# Minibinder trials against an SCP2 sterol-binding domain-containing protein

Target, an SCP2 sterol-binding domain-containing protein from Actinomycetota: MAESVQEFFKELPGRADQSKTAGMNNSYLFDIEGAGQWLVAVEDGTVNVSEGGGDADTTITTSEETMMAVVRGEQNPTTAYMTGKLKIKGDMGAAMKLQKLF

Starting design, a 90-residue minibinder: SEEEEEELEDMAEVLGLLKELYRDYKNNGKPSDELLEKVLKAVKENENVRKILLKYLREFAEEFEEEGDEGFAEYLREIIEKIEEYLESQ

Here is the predicted structure of the unmutated complex.
Amino acid sequence: MAESVQEFFKELPGRADQSKTAGMNNSYLFDIEGAGQWLVAVEDGTVNVSEGGGDADTTITTSEETMMAVVRGEQNPTTAYMTGKLKIKGDMGAAMKLQKLF
Amino acid sequence: SEEEEEELEDMAEVLGLLKELYRDYKNNGKPSDELLEKVLKAVKENENVRKILLKYLREFAEEFEEEGDEGFAEYLREIIEKIEEYLESQ
């Protein structure tokens, strides 16, 4: 189980379920306040992650604390969005497909 | 698939309404007439939005109450009651 945001993003390409991500063609900028930025590209079942910012179709902004709580299953991501702890800018349909990565 | 895209659109509408409900609670403490009218229109016009919204409202009222956010949990229960009263009157 990832113990940090950095570890989570490092492990994400190897942990992603190719059957769940098949058919996806989406790019995400994760802006984790206090930790950094990660660019995640999902292309037809392949997940590529690079550290650092860049252009993406969807930007997810949240705190390191909130991100780790979501990863650990301690925070419902929908209520985090509802209460503003997690912000989404760009393609909401693509954002909802993110659950296929976790 | 086209079915998945339609479900994503309905879900996106529900998520938008939920975010508006939270903001309404923070600003007003109780359901405003304007937001309630918007919610009732959405549930009248789209059966999937109605089903998904009610499911989330019920789940989240319990979740927020368990987390100690009793004021918002009560707000959500009032929204549920208003939706149910509306649907019974149809």

The site comprised two mostly helical stretches of the target, Asn76 to Gly84 and Met92 to Lys100. Binder helix 1 reached across both, while helices 3 and 4 met the first. Structures were modelled, and every effect on binding was a computational judgment of the predicted interface rather than a measurement. Each trial was made from and compared with the best design so far, called the template.

## Helices 1 and 3 around target Tyr81 and Met82

Trial 1. Changing binder Lys19 to Met was expected to weaken the complex greatly. Both side chains rested against target Tyr81, so no lost contact explained the result. Methionine is long but uncharged, suggesting that lysine's charged tip mattered. The starting design remained the template.

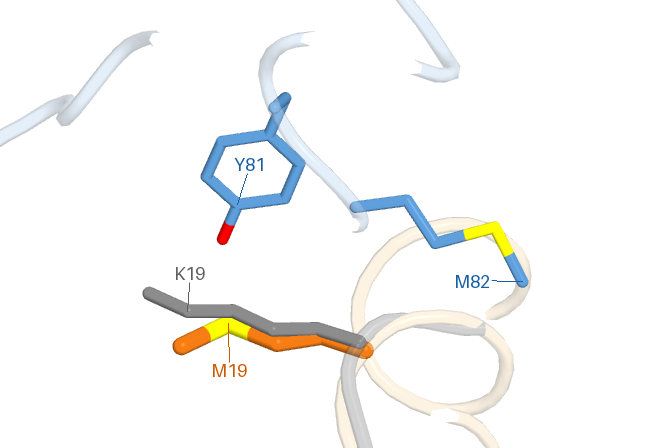
Binder Lys19 to Met beside target Tyr81 and Met82, with the old side chain gray, the new one orange and target residues blue. Here and below, any dashes link polar atoms that lie close in one sampled model; the text follows the consensus of the predictions, so the two can differ.

Trial 2. Owing to the change of binder Phe64 to Tyr, the modelled complex weakened sharply. Phenylalanine had touched target Thr79, Met82 and Thr83, whereas tyrosine kept only Met82. New contacts from binder Leu15 and Tyr56 to target Thr78 did not compensate. The added hydroxyl may have displaced the ring from a snug fit, and the change was dropped.

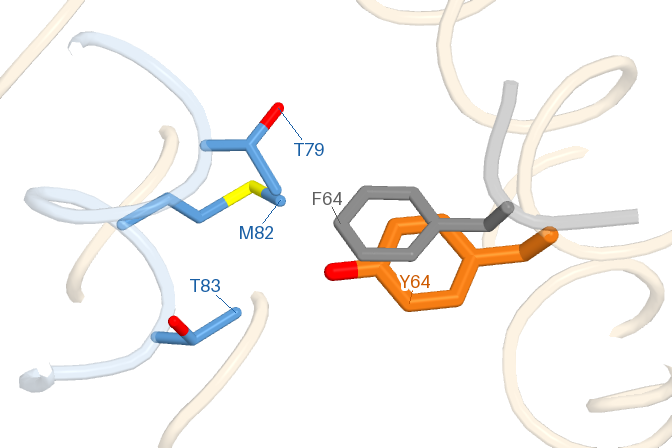
Binder Phe64 to Tyr, with target Thr79, Met82 and Thr83.

Trial 3. Taken together, binder Glu63 to Arg and Leu76 to Phe were predicted to give looser binding than the template. Glu63 had hydrogen-bonded to target Asn76; arginine lay against that residue and bonded to target Thr79 instead. Binder position 76 only grazed target Met82 in either form. Binder Phe60 and Phe64 also lost contact with target Thr79 and Thr83, respectively. Disturbed aromatic packing was a plausible cause, though neither change was isolated. Neither was kept.

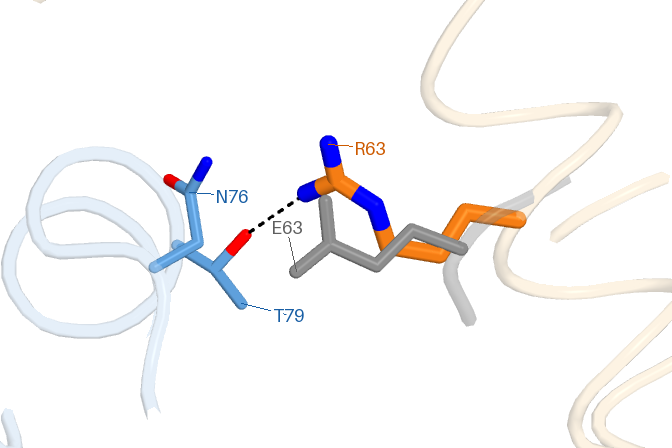
Binder Glu63 to Arg near target Asn76 and Thr79.

Trial 4. The computed binding outcome for binder Glu67 to Lys, compared with the template, was a wash. Glutamate had made no consistent contact, and lysine merely brushed target Gln75 and Thr79. Charge seemed to matter little at this edge, and Glu67 stayed.

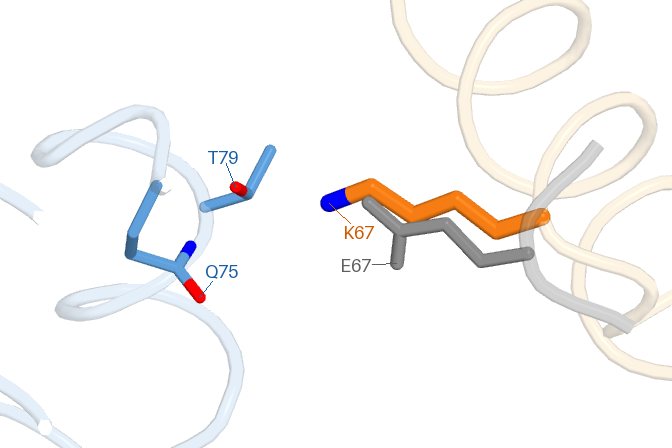
Binder Glu67 to Lys, with target Gln75 and Thr79.

Trial 5. Changing binder Leu18 to Ile and Lys19 to Leu was expected to weaken the complex severely. The original residues had contacted target Met82 and Tyr81, respectively, but the variant could not be placed reliably. Losing the charge at position 19 again was a possible cause, as was isoleucine's branching close to the helix backbone. The pair was discarded.

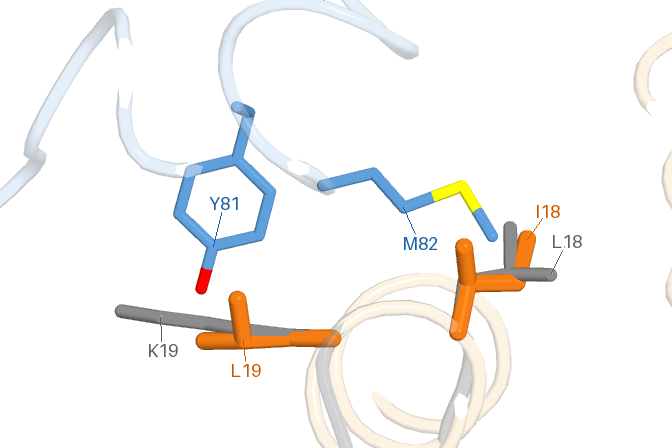
Binder Leu18 to Ile and Lys19 to Leu, laid onto the earlier design's pose beside target Tyr81 and Met82.

Trial 6. With binder Ala12 changed to Ile and Lys19 to Arg, the modelled complex strengthened. Isoleucine offered a larger nonpolar surface to target Met92, which alanine had also touched. Arginine preserved the positive charge and the contact with target Tyr81, while adding packing against target Met82 and a hydrogen bond to its backbone. Binder Leu8 also gained target Gly93. Arginine's long reach and hydrogen-bond donors suit a backbone carbonyl, but the credit could not be divided between the changes. Both entered the template.

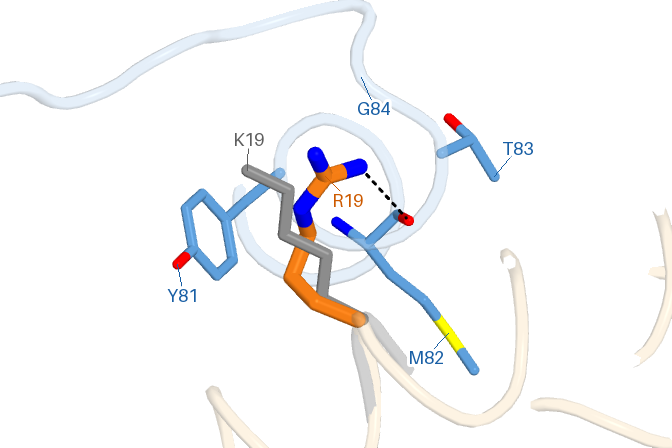
Binder Lys19 to Arg, with target Tyr81, Met82, Thr83 and Gly84.

## The ends of helix 1 and the patch at target Thr83

Trial 7. Taken alone, binder Glu7 to Asn gave a variant predicted to bind about as tightly as the template. Neither residue held a lasting contact with the target, which probably explained the indifference to charge. The change was not carried forward.

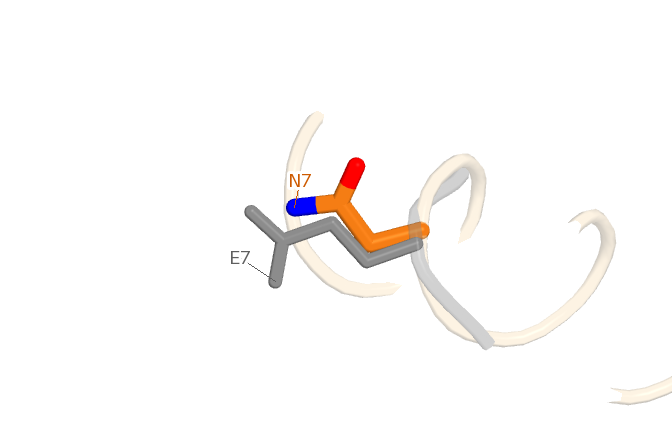
Binder Glu7 to Asn, with no target residue close enough to be drawn.

Trial 8. The computed binding outcome for binder Tyr22 to Met was a large loss. Methionine still met target Met82 and Thr83, and binder Tyr56 gained target Thr78, so the contact partners alone did not explain it. A flexible chain may have been a poor substitute for a broad, rigid ring with a hydroxyl. Tyr22 was retained.

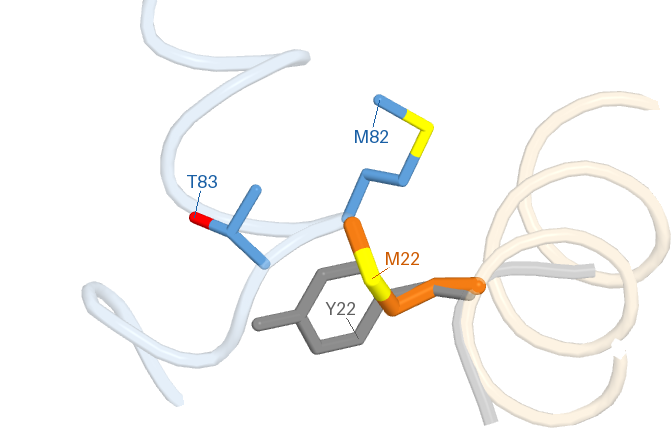
Binder Tyr22 to Met beside target Met82 and Thr83.

Trial 9. Changing binder Tyr22 to Thr and Phe64 to Tyr was expected to weaken the complex greatly. Both original rings had covered target Met82 and Thr83, with Phe64 also reaching target Thr79. No dependable bound arrangement emerged for the variant. Tyr64 had already fared badly alone, so any further cost of the short threonine was unknown. Both changes were dropped.

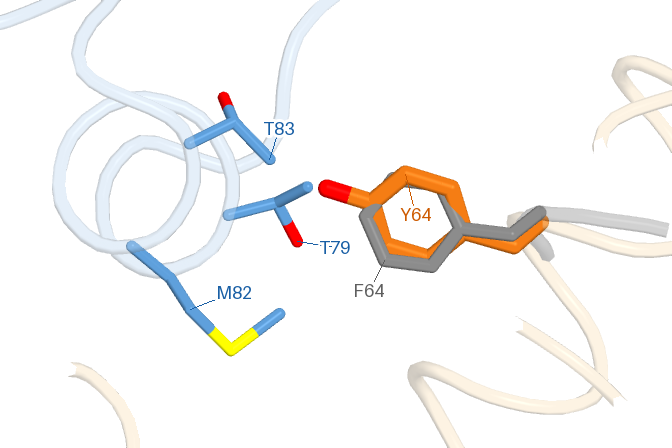
Binder Phe64 to Tyr near target Thr79, Met82 and Thr83.

Trial 10. Owing to the change of binder Ile12 to Tyr, the predicted complex became much weaker. Contact with target Met92 persisted, leaving the cause unclear. Since alanine and isoleucine had both been accommodated, tyrosine was perhaps too bulky or too polar at its tip. Ile12 stayed.

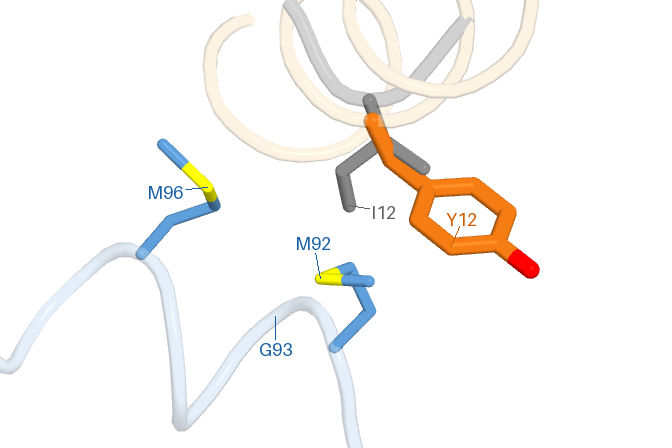
Binder Ile12 to Tyr, with target Met92, Gly93 and Met96.

Trial 11. On its own, binder Leu8 to Met was predicted to leave binding about as tight as the template's. Both residues lay against target Gly93 and Met96, and binder Ile12 picked up Met96 as well. This patch appeared to accept either medium-sized hydrophobic chain. The template kept Leu8.

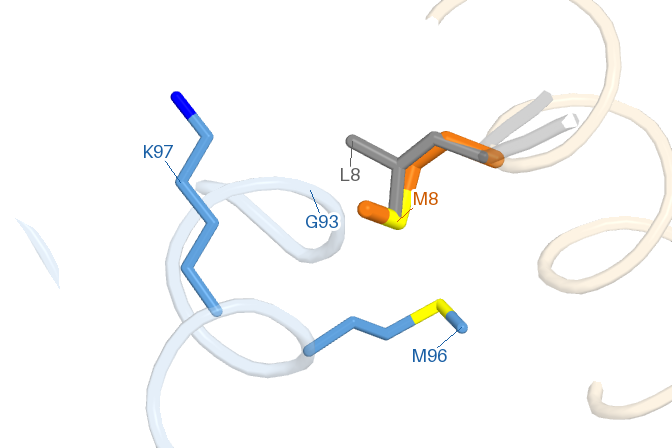
Binder Leu8 to Met near target Gly93, Met96 and Lys97.

Trial 12. Against the template, the computed binding outcome for binder Tyr22 to Gln was a heavy loss. Tyrosine had covered target Met82 and Thr83, while the variant's placement was too uncertain to assign contacts. With polar glutamine and nonpolar methionine both faring badly, the aromatic ring seemed the important feature. The change was rejected.

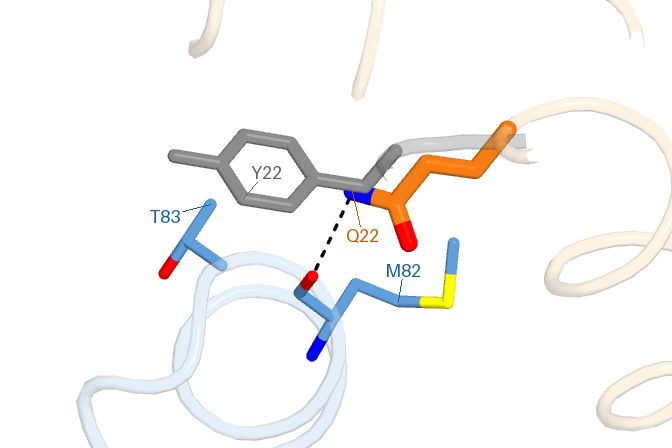
Binder Tyr22 to Gln, with target Met82 and Thr83.

## Helix 2 and the middle of helix 1

Trial 13. Changing binder Glu45 to Ala was expected to leave the complex essentially unchanged. This helix 2 position made no sustained target contact before or after, and alanine generally suits helices, so there was probably little to disturb. The template stood.

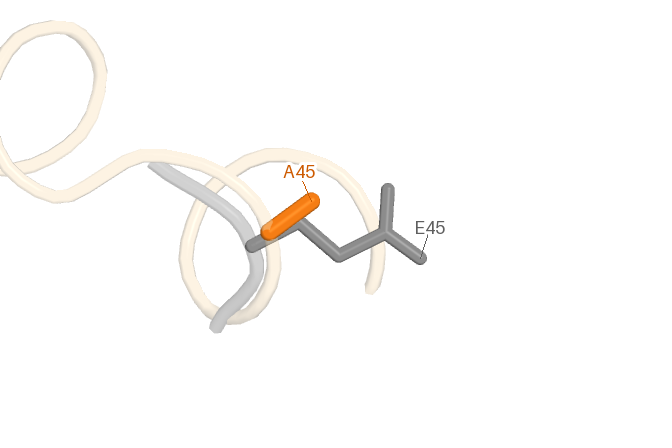
Binder Glu45 to Ala, with no target residue near enough to show.

Trial 14. Owing to the change of binder Leu15 to Tyr, the modelled complex strengthened. Leucine, midway along helix 1, had sat against target Tyr81, Met92 and Met96. Tyrosine kept these partners and added both packing and a hydrogen bond with target Thr78. Its ring plausibly satisfied the hydrophobic patch while its hydroxyl reached a polar neighbor. Tyr15 joined the template.

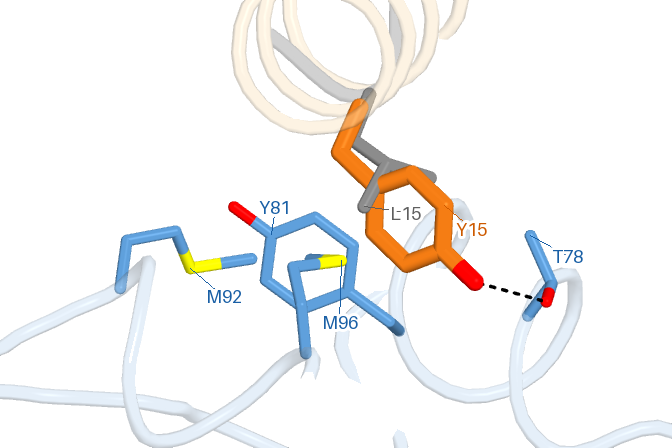
Binder Leu15 to Tyr among target Thr78, Tyr81, Met92 and Met96.

## Contacts with target Met92 and Met82

Trial 15. Taken together, binder Ile12 to Val and Phe60 to Ser were predicted to bind the target about as tightly as the template. Valine kept target Met92 but lost Gly93. Serine, on helix 3, kept target Met82 but lost Thr78 and Thr79. Meanwhile, binder Glu63 settled against target Asn76, and binder Leu76 against target Met82. This repacking may have offset the smaller side chains, though their separate effects were unknown. Neither change was adopted.

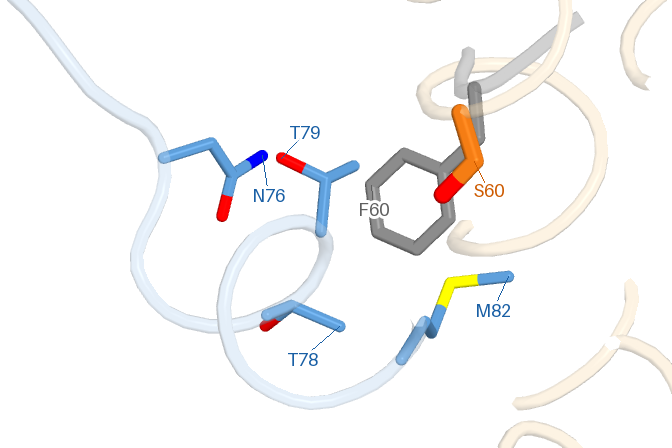
Binder Phe60 to Ser, with target Asn76, Thr78, Thr79 and Met82.

Trial 16. The computed binding outcome for binder Phe72 to Ala was a large loss. The ring had reached from helix 4 to target Met82, whereas alanine made no stable contact. Binder Ile12 gained target Met96 and binder Leu76 gained target Met82, without making up the difference. Removing the ring may have left a gap at the interface or loosened the binder's own packing. Phe72 stayed.

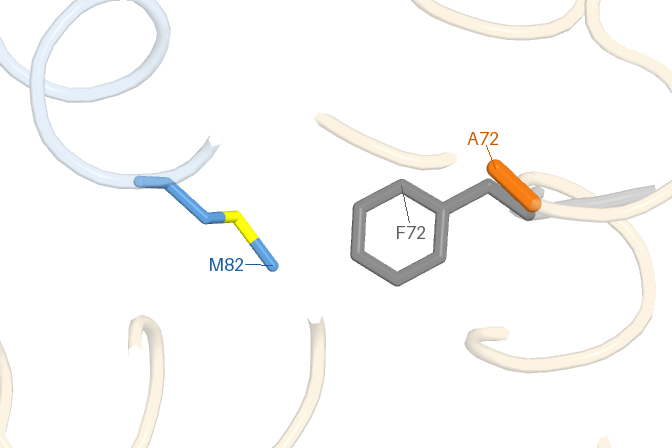
Binder Phe72 to Ala beside target Met82.

## The whole interface

The best design carried Ala12 to Ile, Leu15 to Tyr and Lys19 to Arg. It was predicted to bind better than the start, with a confidently modelled interface.

Final design: SEEEEEELEDMIEVYGLLRELYRDYKNNGKPSDELLEKVLKAVKENENVRKILLKYLREFAEEFEEEGDEGFAEYLREIIEKIEEYLESQ

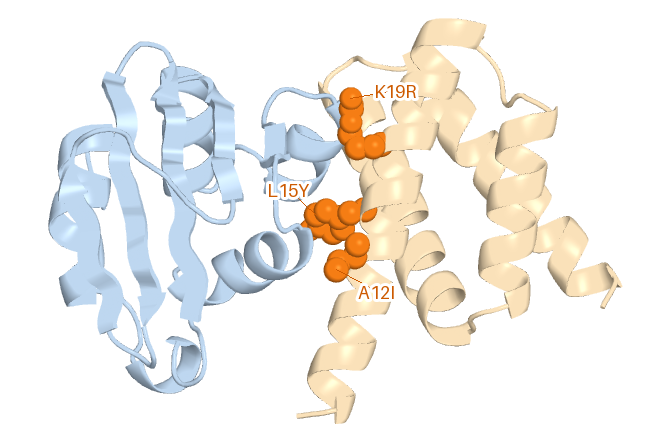
The whole final complex, with the target pale blue, the binder pale orange and the side chains that differ from the start as orange spheres.

The predictions favored surrounding target Met82 with hydrophobic side chains, especially the rings of binder Tyr22, Phe64 and Phe72. Binder Leu18 and Phe60 also lined this patch, though Leu18 was never changed alone and Phe60 was replaceable in one paired change. Toward target Met92 and Met96, the models favored leucine or methionine at binder position 8 and a modest aliphatic residue at 12.

They also favored side chains that combined packing with a hydrogen bond: binder Tyr15 to target Thr78, and binder Arg19, introduced alongside Ile12, to the backbone of target Met82. Binder Glu63 supplied further bonds to target Asn76 and Thr79, while the changes at binder positions 7, 45 and 67 made little predicted difference. On the binder, the predictions argued against replacing the rings at 22 or 72, placing tyrosine at 12 or 64, and putting a nonpolar chain at 19.